# A minibinder on the strands of HPr

The starting design was a helical minibinder of 67 residues, set against the phosphocarrier protein HPr from Hungatella.

Target sequence: MQMARTRLLEDLHARPAIRFSKICSGFQSEVKIITENGSVLDGKNFIELLGKYAKKGQEIIVISEGKDEREALQAAMAFLKGE

Starting binder sequence: QNFRRFFRGSKERIAEALASILRRRARARSGEELRRVEREGLATLLSLAETPEEAEKLRQQFRALVQ

Predicted complex (target, then binder):
């Protein structure tokens, strides 16, 4: 299990949510997003992300768990940080 | 109730504990309250660890998260 915290640069909604879910879906590991309001979201499920999206300026925690968890976290964080 | 025997269960409980910590951090109104949230949150996370090695890893990861 790997984890990291970041503050969102933009709403994780619409196009960003779809792109994020596609990145996460490229890994075997589970990827979860924890929002400031206490929701735990599946990073591979863009429908869930659209429904309970995290907003610009909120802190989130990203958790990865599985065979490629380090790579999954690194890719997820790079996307969220605009890299 | 021995949730330590359910590996998937303990990882989900860790995620839920982190969710509670993040919610409480967002509500903290002082530095003292923030430190209390973090201290209590760490204690909860460590209680979910199944081995001393997992506990040490969680401690290091949590300290990095709250910096």
């Amino acid at each position: 299990m790997q984890m990291a915290r970041t503050r969102l640069l933009e709403d994780l909604h619409a196009r960003p949510a779809i792109r994020f879910s596609k990145i996460c879906s490229g890994f075997q590991s589970e990827v979860k997003i924890i929002t400031e309001n206490g929701s735990v979201l599946d990073g591979k499920n863009f429908i869930e992300l659209l429904g309970k999206y995290a907003k610009k300026g909120q802190e989130i925690i990203v958790i990865s768990e599985g065979k490629d968890e380090r790579e999954a976290l690194q890719a997820a964080m790079a996307f969220l940080k605009g890299e | 109730q021995n949730f330590r025997r359910f590996f998937r269960g303990s990882k989900e409980r860790i995620a839920e504990a982190l969710a509670s910590i993040l919610r409480r951090r967002a509500r903290a109104r002082s530095g003292e309250e923030l430190r209390r949230v973090e201290r209590e949150g760490l204690a909860t996370l460590l209680s979910l660890a199944e081995t001393p090695e997992e506990a040490e890893k969680l401690r290091q990861q949590f300290r990095a998260l709250v910096q």

The binder laid its first and third helices across the target's β-strands. From helix 1, Leu18 and Leu22 covered a hydrophobic patch around the target's Ile34 and Ile61, while Lys11 and Arg25 formed salt bridges with the target's Glu65 and Glu59. From helix 3, Gln61 and Leu65 followed the target's N-terminal segment, Met1 to Arg5.

All structures and effects on binding described here were inferred by computation, and none was observed in an experiment. Each trial mutated the binder and was compared with the incumbent, the best design up to that point.

## The two helices against the sheet

Trial 1 made Leu18Lys + Ala19Arg in helix 1, and predicted binding was much weaker. Leu18 had rested on the target's Met3, Ile34, Ile61 and Ile63, and Ala19 on its Gly38. The variant could not be placed reliably on the target. Long, charged side chains plausibly suited neither a hydrophobic patch nor a close approach to glycine, though the pair left each mutation's share unknown.

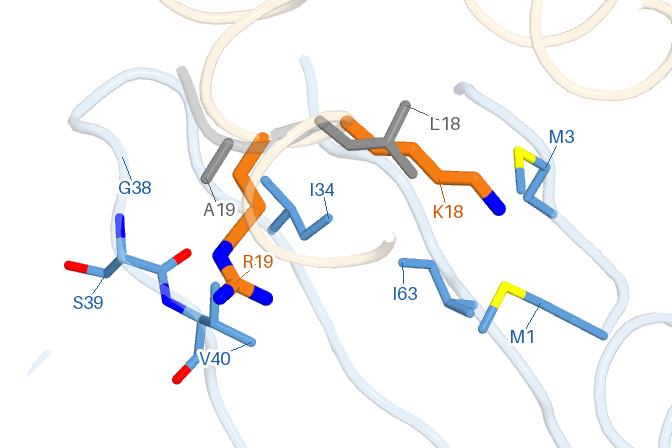
Leu18Lys + Ala19Arg, laid onto the earlier design's pose near the target's Met3, Ile34, Gly38 and Ile63, with old side chains in gray, new ones in orange and target residues in blue. Only one of the repeated predictions is pictured each time, with dashes for its possible hydrogen bonds; the text goes by what most predictions agree on, which may be fewer bonds.

In trial 2, Lys57Ala in helix 3 lowered computed binding. The lysine had only grazed the target's Met1 and Gln2, and alanine kept no lasting contact. Elsewhere, the binder's Phe6 gained contacts with the target's Lys32 and Asp42, and its Phe7 with Met1. These changes did not readily explain the loss.

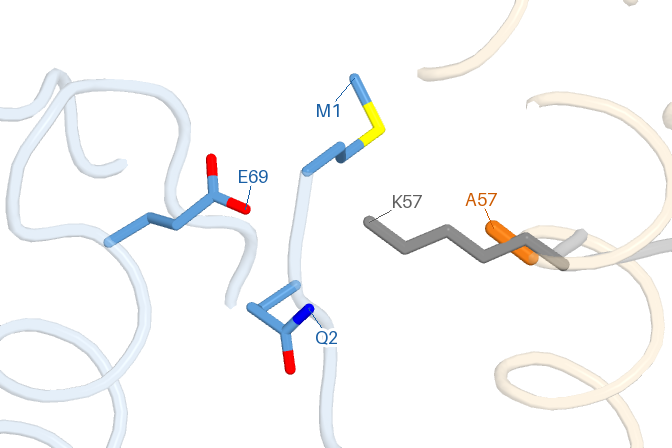
Lys57Ala beside the target's Met1, Gln2 and Glu69.

Trial 3, Ala26Gly + Leu65Phe, was predicted to be very harmful. Ala26 in helix 1 had touched the target's Glu36, while Leu65 in helix 3 had nestled among its Met3, Ala4, Arg5 and Ile61. No convincing complex emerged for the variant. Glycine may have loosened the helix, or the aromatic ring may have been too bulky for its site.

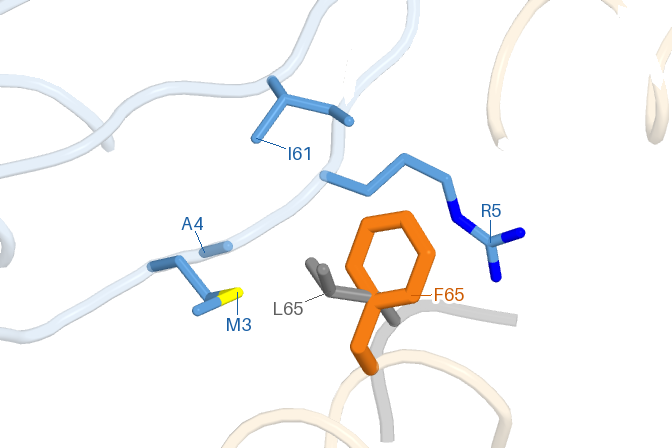
Leu65Phe among the target's Met3, Ala4, Arg5 and Ile61.

With Lys11His in trial 4, computed binding fell sharply. Lys11, in helix 1, had lain against the target's Met1 and paired with its Glu65, whereas the histidine variant had no dependable binding position. Histidine is shorter and mostly uncharged, so it probably could not replace lysine's reach toward that acidic site.

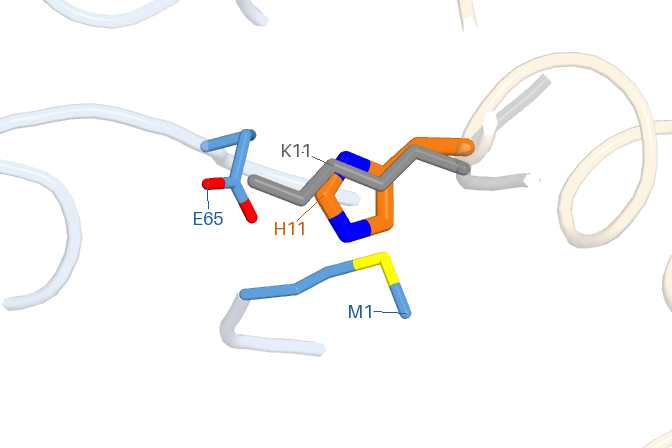
Lys11His near the target's Met1 and Glu65.

## The turn at the target's Asn37 and Gly38

Trial 5 introduced Arg23Lys in helix 1, and predicted binding was stronger. Arginine had touched the target's Asn37, and lysine touched Gly38 as well. Across the interface, the binder's Lys57 gained a hydrogen bond to the backbone of the target's Met1. The slimmer side chain may have settled more closely on the turn while keeping its positive charge. This variant became the incumbent.

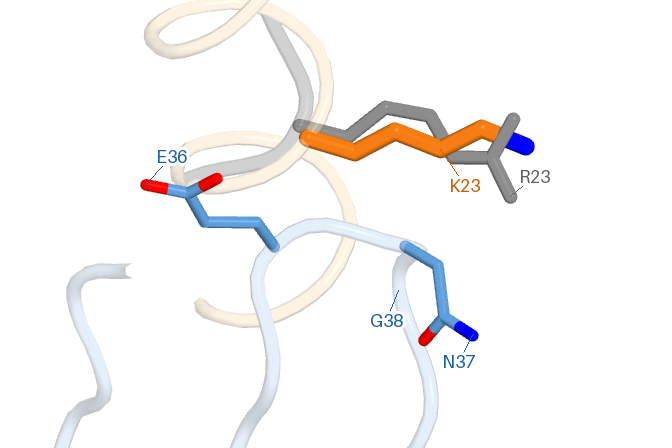
Arg23Lys beside the target's Glu36, Asn37 and Gly38.

Ala19His, in trial 6, was predicted to do considerable harm. Alanine's methyl group had sat directly against the target's Gly38, and with histidine the binder's placement became uncertain. Because glycine has no side chain, a helix can come very close to it, and the ring probably did not fit in the remaining gap.

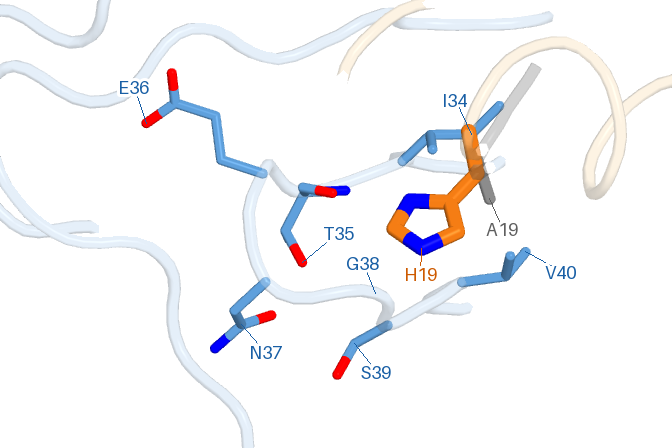
Ala19His facing the target's segment from Ile34 to Val40.

## The hydrophobic patch and its borders

Trial 7 combined Leu22Asn + Gln67Glu, and computed binding went down. Leu22 had spread across the target's Ile34 to Glu36 and Glu59 to Ile61. Asparagine formed a hydrogen bond to the Thr35 backbone, but its packing shrank to Ile34 and Ile61. At the binder's C-terminus, Gln67 had made a backbone hydrogen bond with the target's Arg5, which glutamate only brushed.

The binder also lost Leu18's contact with Ile34, Arg25's salt bridge and Lys57's hydrogen bond. The new polar contact apparently did not make up for all this, although either mutation could have been responsible.

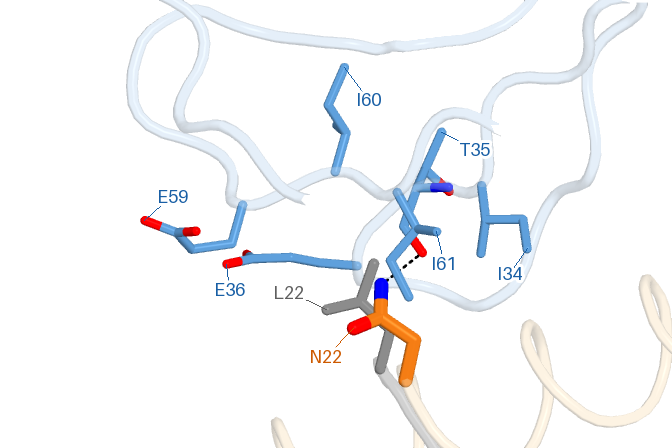
Leu22Asn over the target's Ile34, Thr35, Glu36, Glu59 and Ile61.

Predicted binding was weaker with Leu65Asn in trial 8. Asparagine kept the main-chain hydrogen bond to the target's Arg5 and added bonds to the backbone of Met3 and Arg5, but it gave up leucine's packing on Arg5 and Ile61. The binder's Gln67 lost its bond to Arg5 too. At this site, hydrophobic cover seemed to be worth more than extra hydrogen bonds.

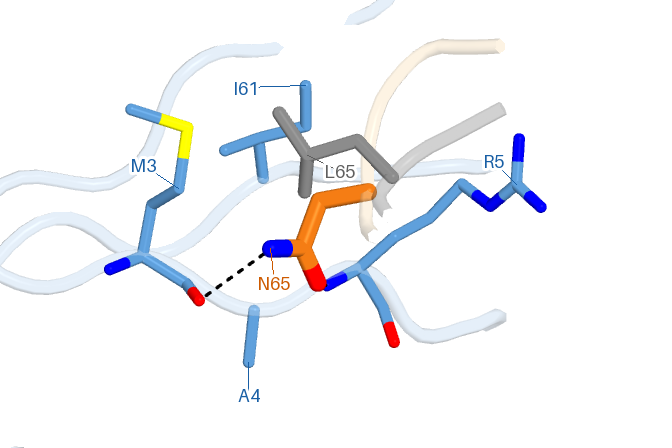
Leu65Asn beside the target's Met3, Ala4, Arg5 and Ile61.

Trial 9 placed Leu65Arg at the same position, and computed binding dropped steeply. Of leucine's contacts, arginine retained only packing against the target's Arg5. The binder's Lys11 lost its salt bridge, Gln67 lost its hydrogen bond, and Gln61 shifted its bond from the backbone of Met1 to that of Met3. The likely cost was leaving a hydrophobic site uncovered while bringing like charges together.

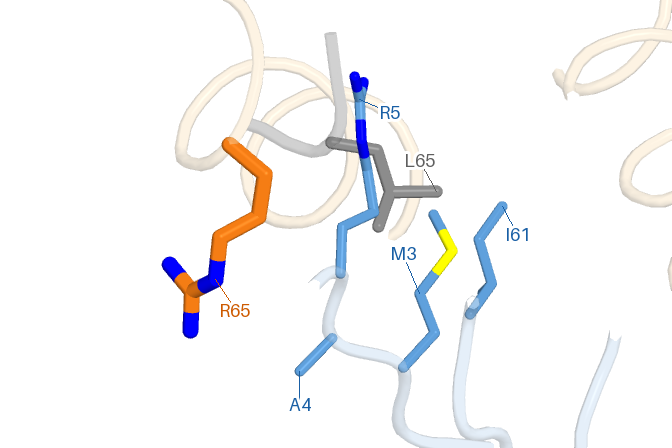
Leu65Arg with the target's Met3, Ala4, Arg5 and Ile61.

In trial 10, Ala19Val made predicted binding far weaker. Where alanine had met the target's Gly38, valine yielded no trustworthy arrangement of the complex. Valine is nonpolar and only modestly larger, so together with the histidine result this pointed to a tight limit on size. Its branching also suits a helix less well.

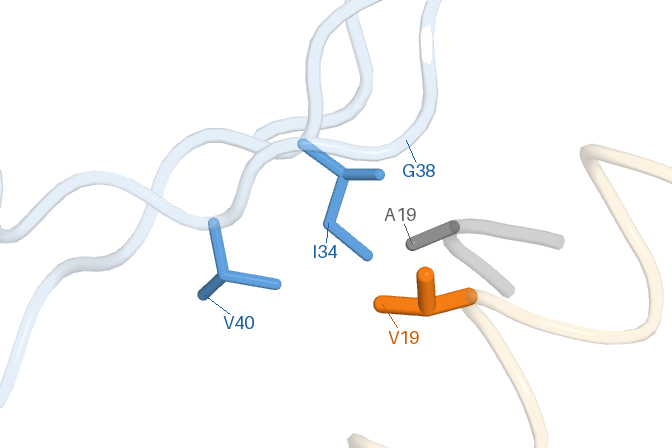
Ala19Val near the target's Ile34, Gly38 and Val40.

Trial 11 tested Leu18Gln, which was predicted to be severely harmful. In the incumbent, Leu18 lay on the target's Met3, Ile34 and Ile63, but the glutamine variant found no reliable position. The two residues are similar in size, which suggested that the trouble lay in burying a polar amide against side chains that offered it no hydrogen-bond partner.

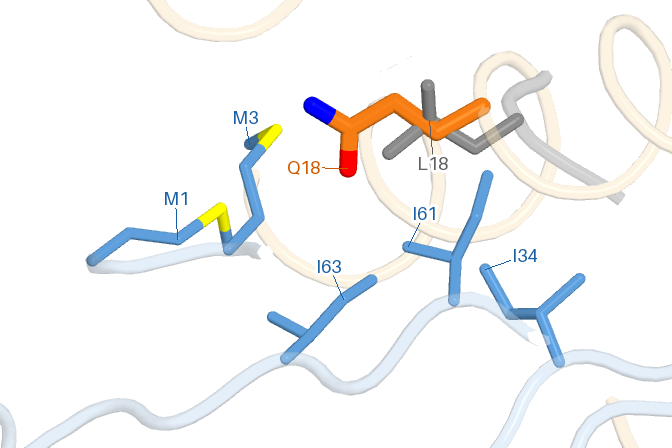
Leu18Gln, laid onto the earlier design's pose, near the target's Met3, Ile34, Ile61 and Ile63.

## The target's N-terminus and the rim

Computed binding went down greatly with Lys11Met + Gln61Val in trial 12. Lys11 had touched the target's Met1 and paired with Glu65, while Gln61 had bonded to the Met1 backbone and leaned on Met3. The variant's placement was unresolved. Neither replacement could make those polar interactions, but their separate effects could not be told apart.

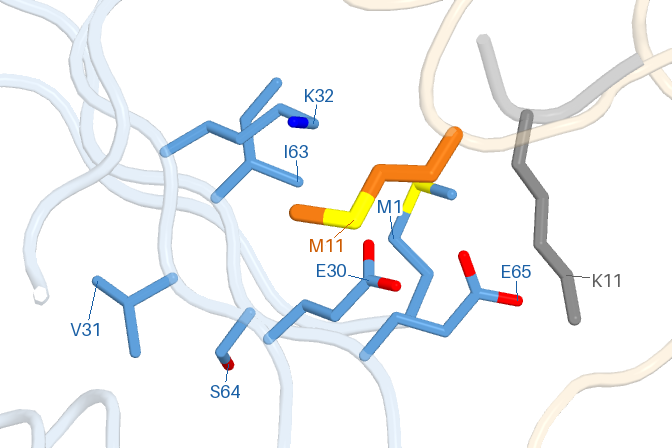
Lys11Met near the target's Met1, Glu30, Lys32, Ile63 and Glu65.

Trial 13, Lys23Tyr + Gln61Ile, left predicted binding much weaker. No credible complex replaced the incumbent's, in which Lys23 lay on the target's Asn37 and Gly38 and Gln61 held the Met1 backbone. Tyrosine may have crowded the turn, and isoleucine had no polar group to offer that backbone. Either or both could have mattered.

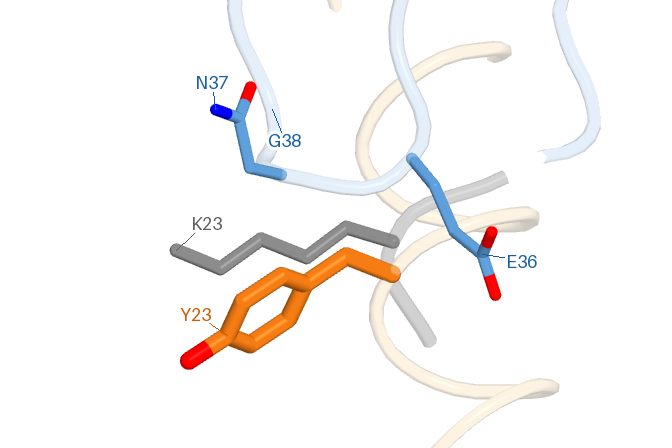
Lys23Tyr beside the target's Glu36, Asn37 and Gly38.

Gln61Leu stood alone in trial 14, and it was predicted to be highly harmful. Leucine kept the contact with the target's Met3 and reached its Ile61, but the hydrogen bond to Met1 disappeared, as did the one from the binder's Gln67 to the target's Arg5. New packing of the binder's Phe6 on Glu30 and Lys32 did not compensate. The exposed backbone here seemed to need a polar partner, a reading consistent with the valine and isoleucine variants.

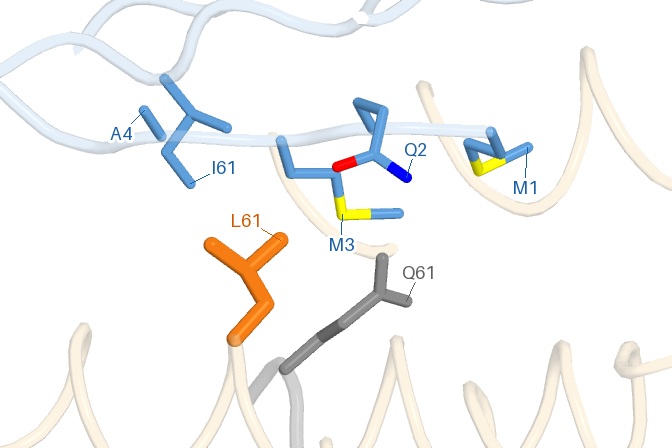
Gln61Leu alongside the target's Met1 to Ala4 and Ile61.

## Either side of the target's Ile61

Trial 15 paired Leu22His + Leu65Ile, and computed binding went up. Histidine kept leucine's packing on the target's Ile34, Thr35, Glu36, Glu59 and Ile61, let go of Ile60, and added a hydrogen bond to the Glu59 backbone. Isoleucine preserved the contacts of Leu65. The binder's Ile14 now touched Met1 and its Ala19 touched Ile34, although Arg25 lost its salt bridge.

Unlike asparagine earlier, histidine offered a polar bond while still covering most of the patch. That was an appealing explanation, but neither mutation was tested alone. Both were carried into the new incumbent.

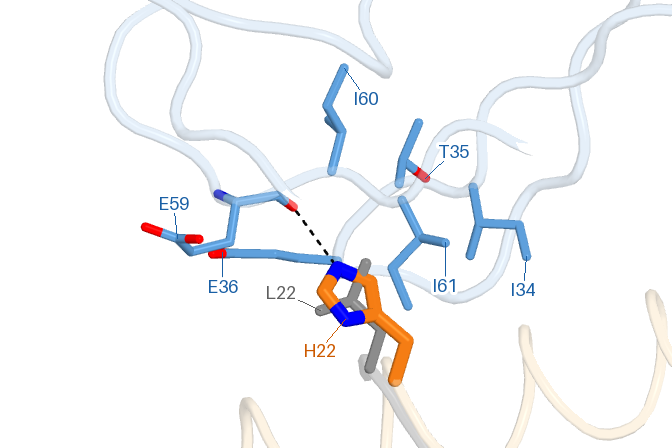
Leu22His against the target's Ile34 to Glu36 and Glu59 to Ile61.

## The binder's N-terminal loop and the flanking contacts

In trial 16, predicted binding was stronger with Arg5Gly in the binder's N-terminal loop. The arginine had made a backbone hydrogen bond with the target's Lys32. Glycine kept that bond and added another to Asp42, while the binder's Glu12 formed a salt bridge with Lys32. Glycine's flexibility may have let the loop lie closer, and removing a positive charge near Lys32 may also have helped. The variant took over as incumbent.

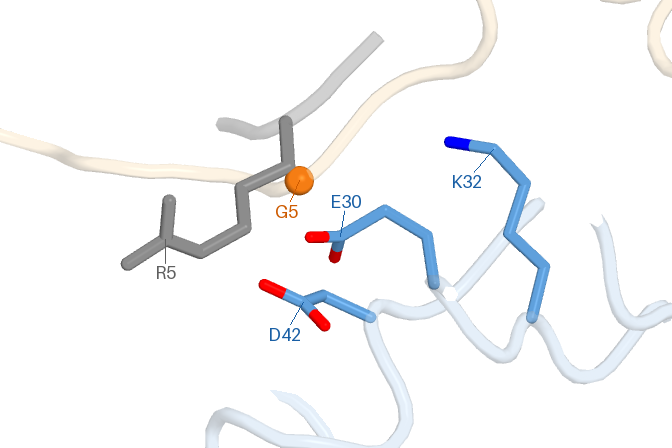
The binder's Arg5Gly near the target's Glu30, Lys32 and Asp42.

Trial 17 made Ala26Pro + Gln61Glu, a pair predicted to be harmful. Proline lost alanine's steady contact with the target's Glu36, and it may have distorted helix 1. Glutamate still packed on the target's Met3, but bonded to that residue's backbone instead of Met1's. Unlike glutamine, a charged glutamate cannot donate a hydrogen bond through its side chain. The loss could not be assigned to one mutation.

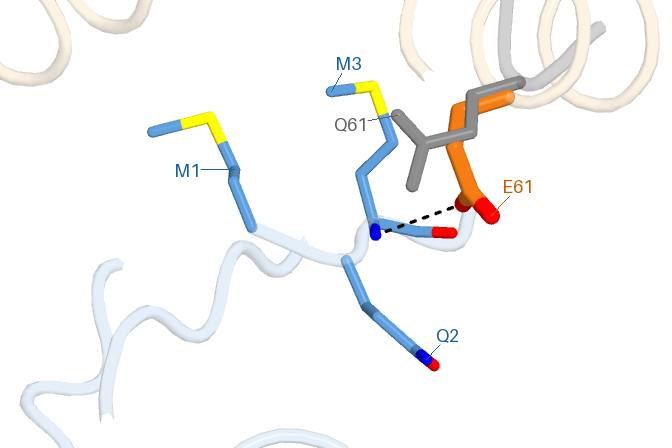
Gln61Glu beside the target's Met1, Gln2 and Met3.

With Lys11Ser + Lys57Ile in trial 18, computed binding declined. In the incumbent, Lys11 packed on the target's Met1 and Glu65, by now without a salt bridge, and serine reached only Glu65. Lys57 had bonded to the Met1 backbone and paired with the target's Glu69, whereas isoleucine merely skimmed Met1. The binder's loop also loosened, with Gly5 losing its bond to Lys32 and Phe7 its packing on Glu30 and Lys32. Both lysines plausibly suited this acidic flank, though their contributions were not separated.

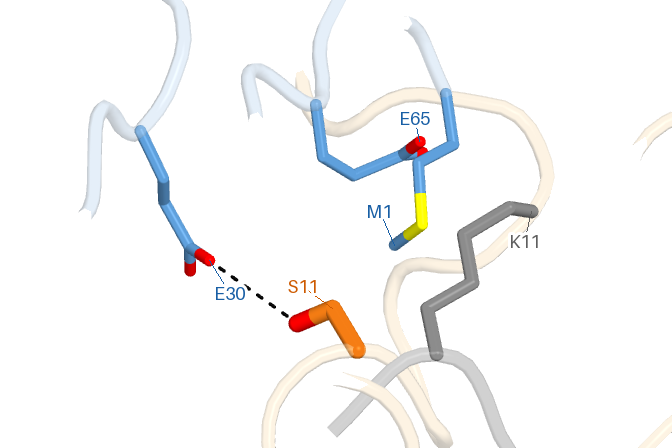
Lys11Ser near the target's Met1, Glu30 and Glu65.

## The whole interface

The best design overall was the incumbent from trial 16, carrying Arg5Gly + Leu22His + Arg23Lys + Leu65Ile. Its predicted binding was far stronger than that of the starting design, and its interface was modelled with confidence.

Final binder sequence: QNFRGFFRGSKERIAEALASIHKRRARARSGEELRRVEREGLATLLSLAETPEEAEKLRQQFRAIVQ

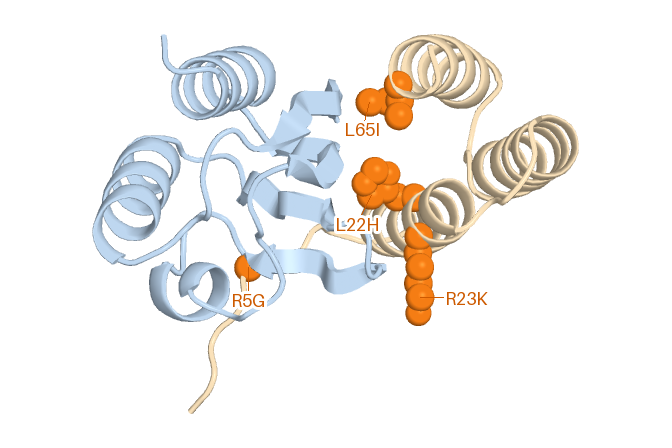
The final complex, with the target in pale blue, the binder in pale orange and side chains that differ from the start as orange spheres.

At the center, the predictions favored hydrophobic side chains over the target's Met3 and neighboring isoleucines: leucine at binder position 18, and leucine or isoleucine at 65. Histidine at 22, introduced together with Ile65, combined broad packing with a backbone hydrogen bond. Facing the target's turn, they favored a small alanine at 19 and lysine over arginine at 23. Alanine stayed at 26, where alternatives were tried only in pairs.

Around the target's N-terminus, they favored glutamine at 61 as a backbone partner, with lysines at 11 and 57 reaching toward Glu65 and Glu69. Glycine at 5 suited the binder's loop, beside Phe7's packing and Glu12's salt bridge with the target's Lys32. The changes to avoid, according to these predictions, were polar or charged residues at 18 and 65, added bulk at 19, a purely hydrophobic side chain at 61, and loss of the flanking lysines.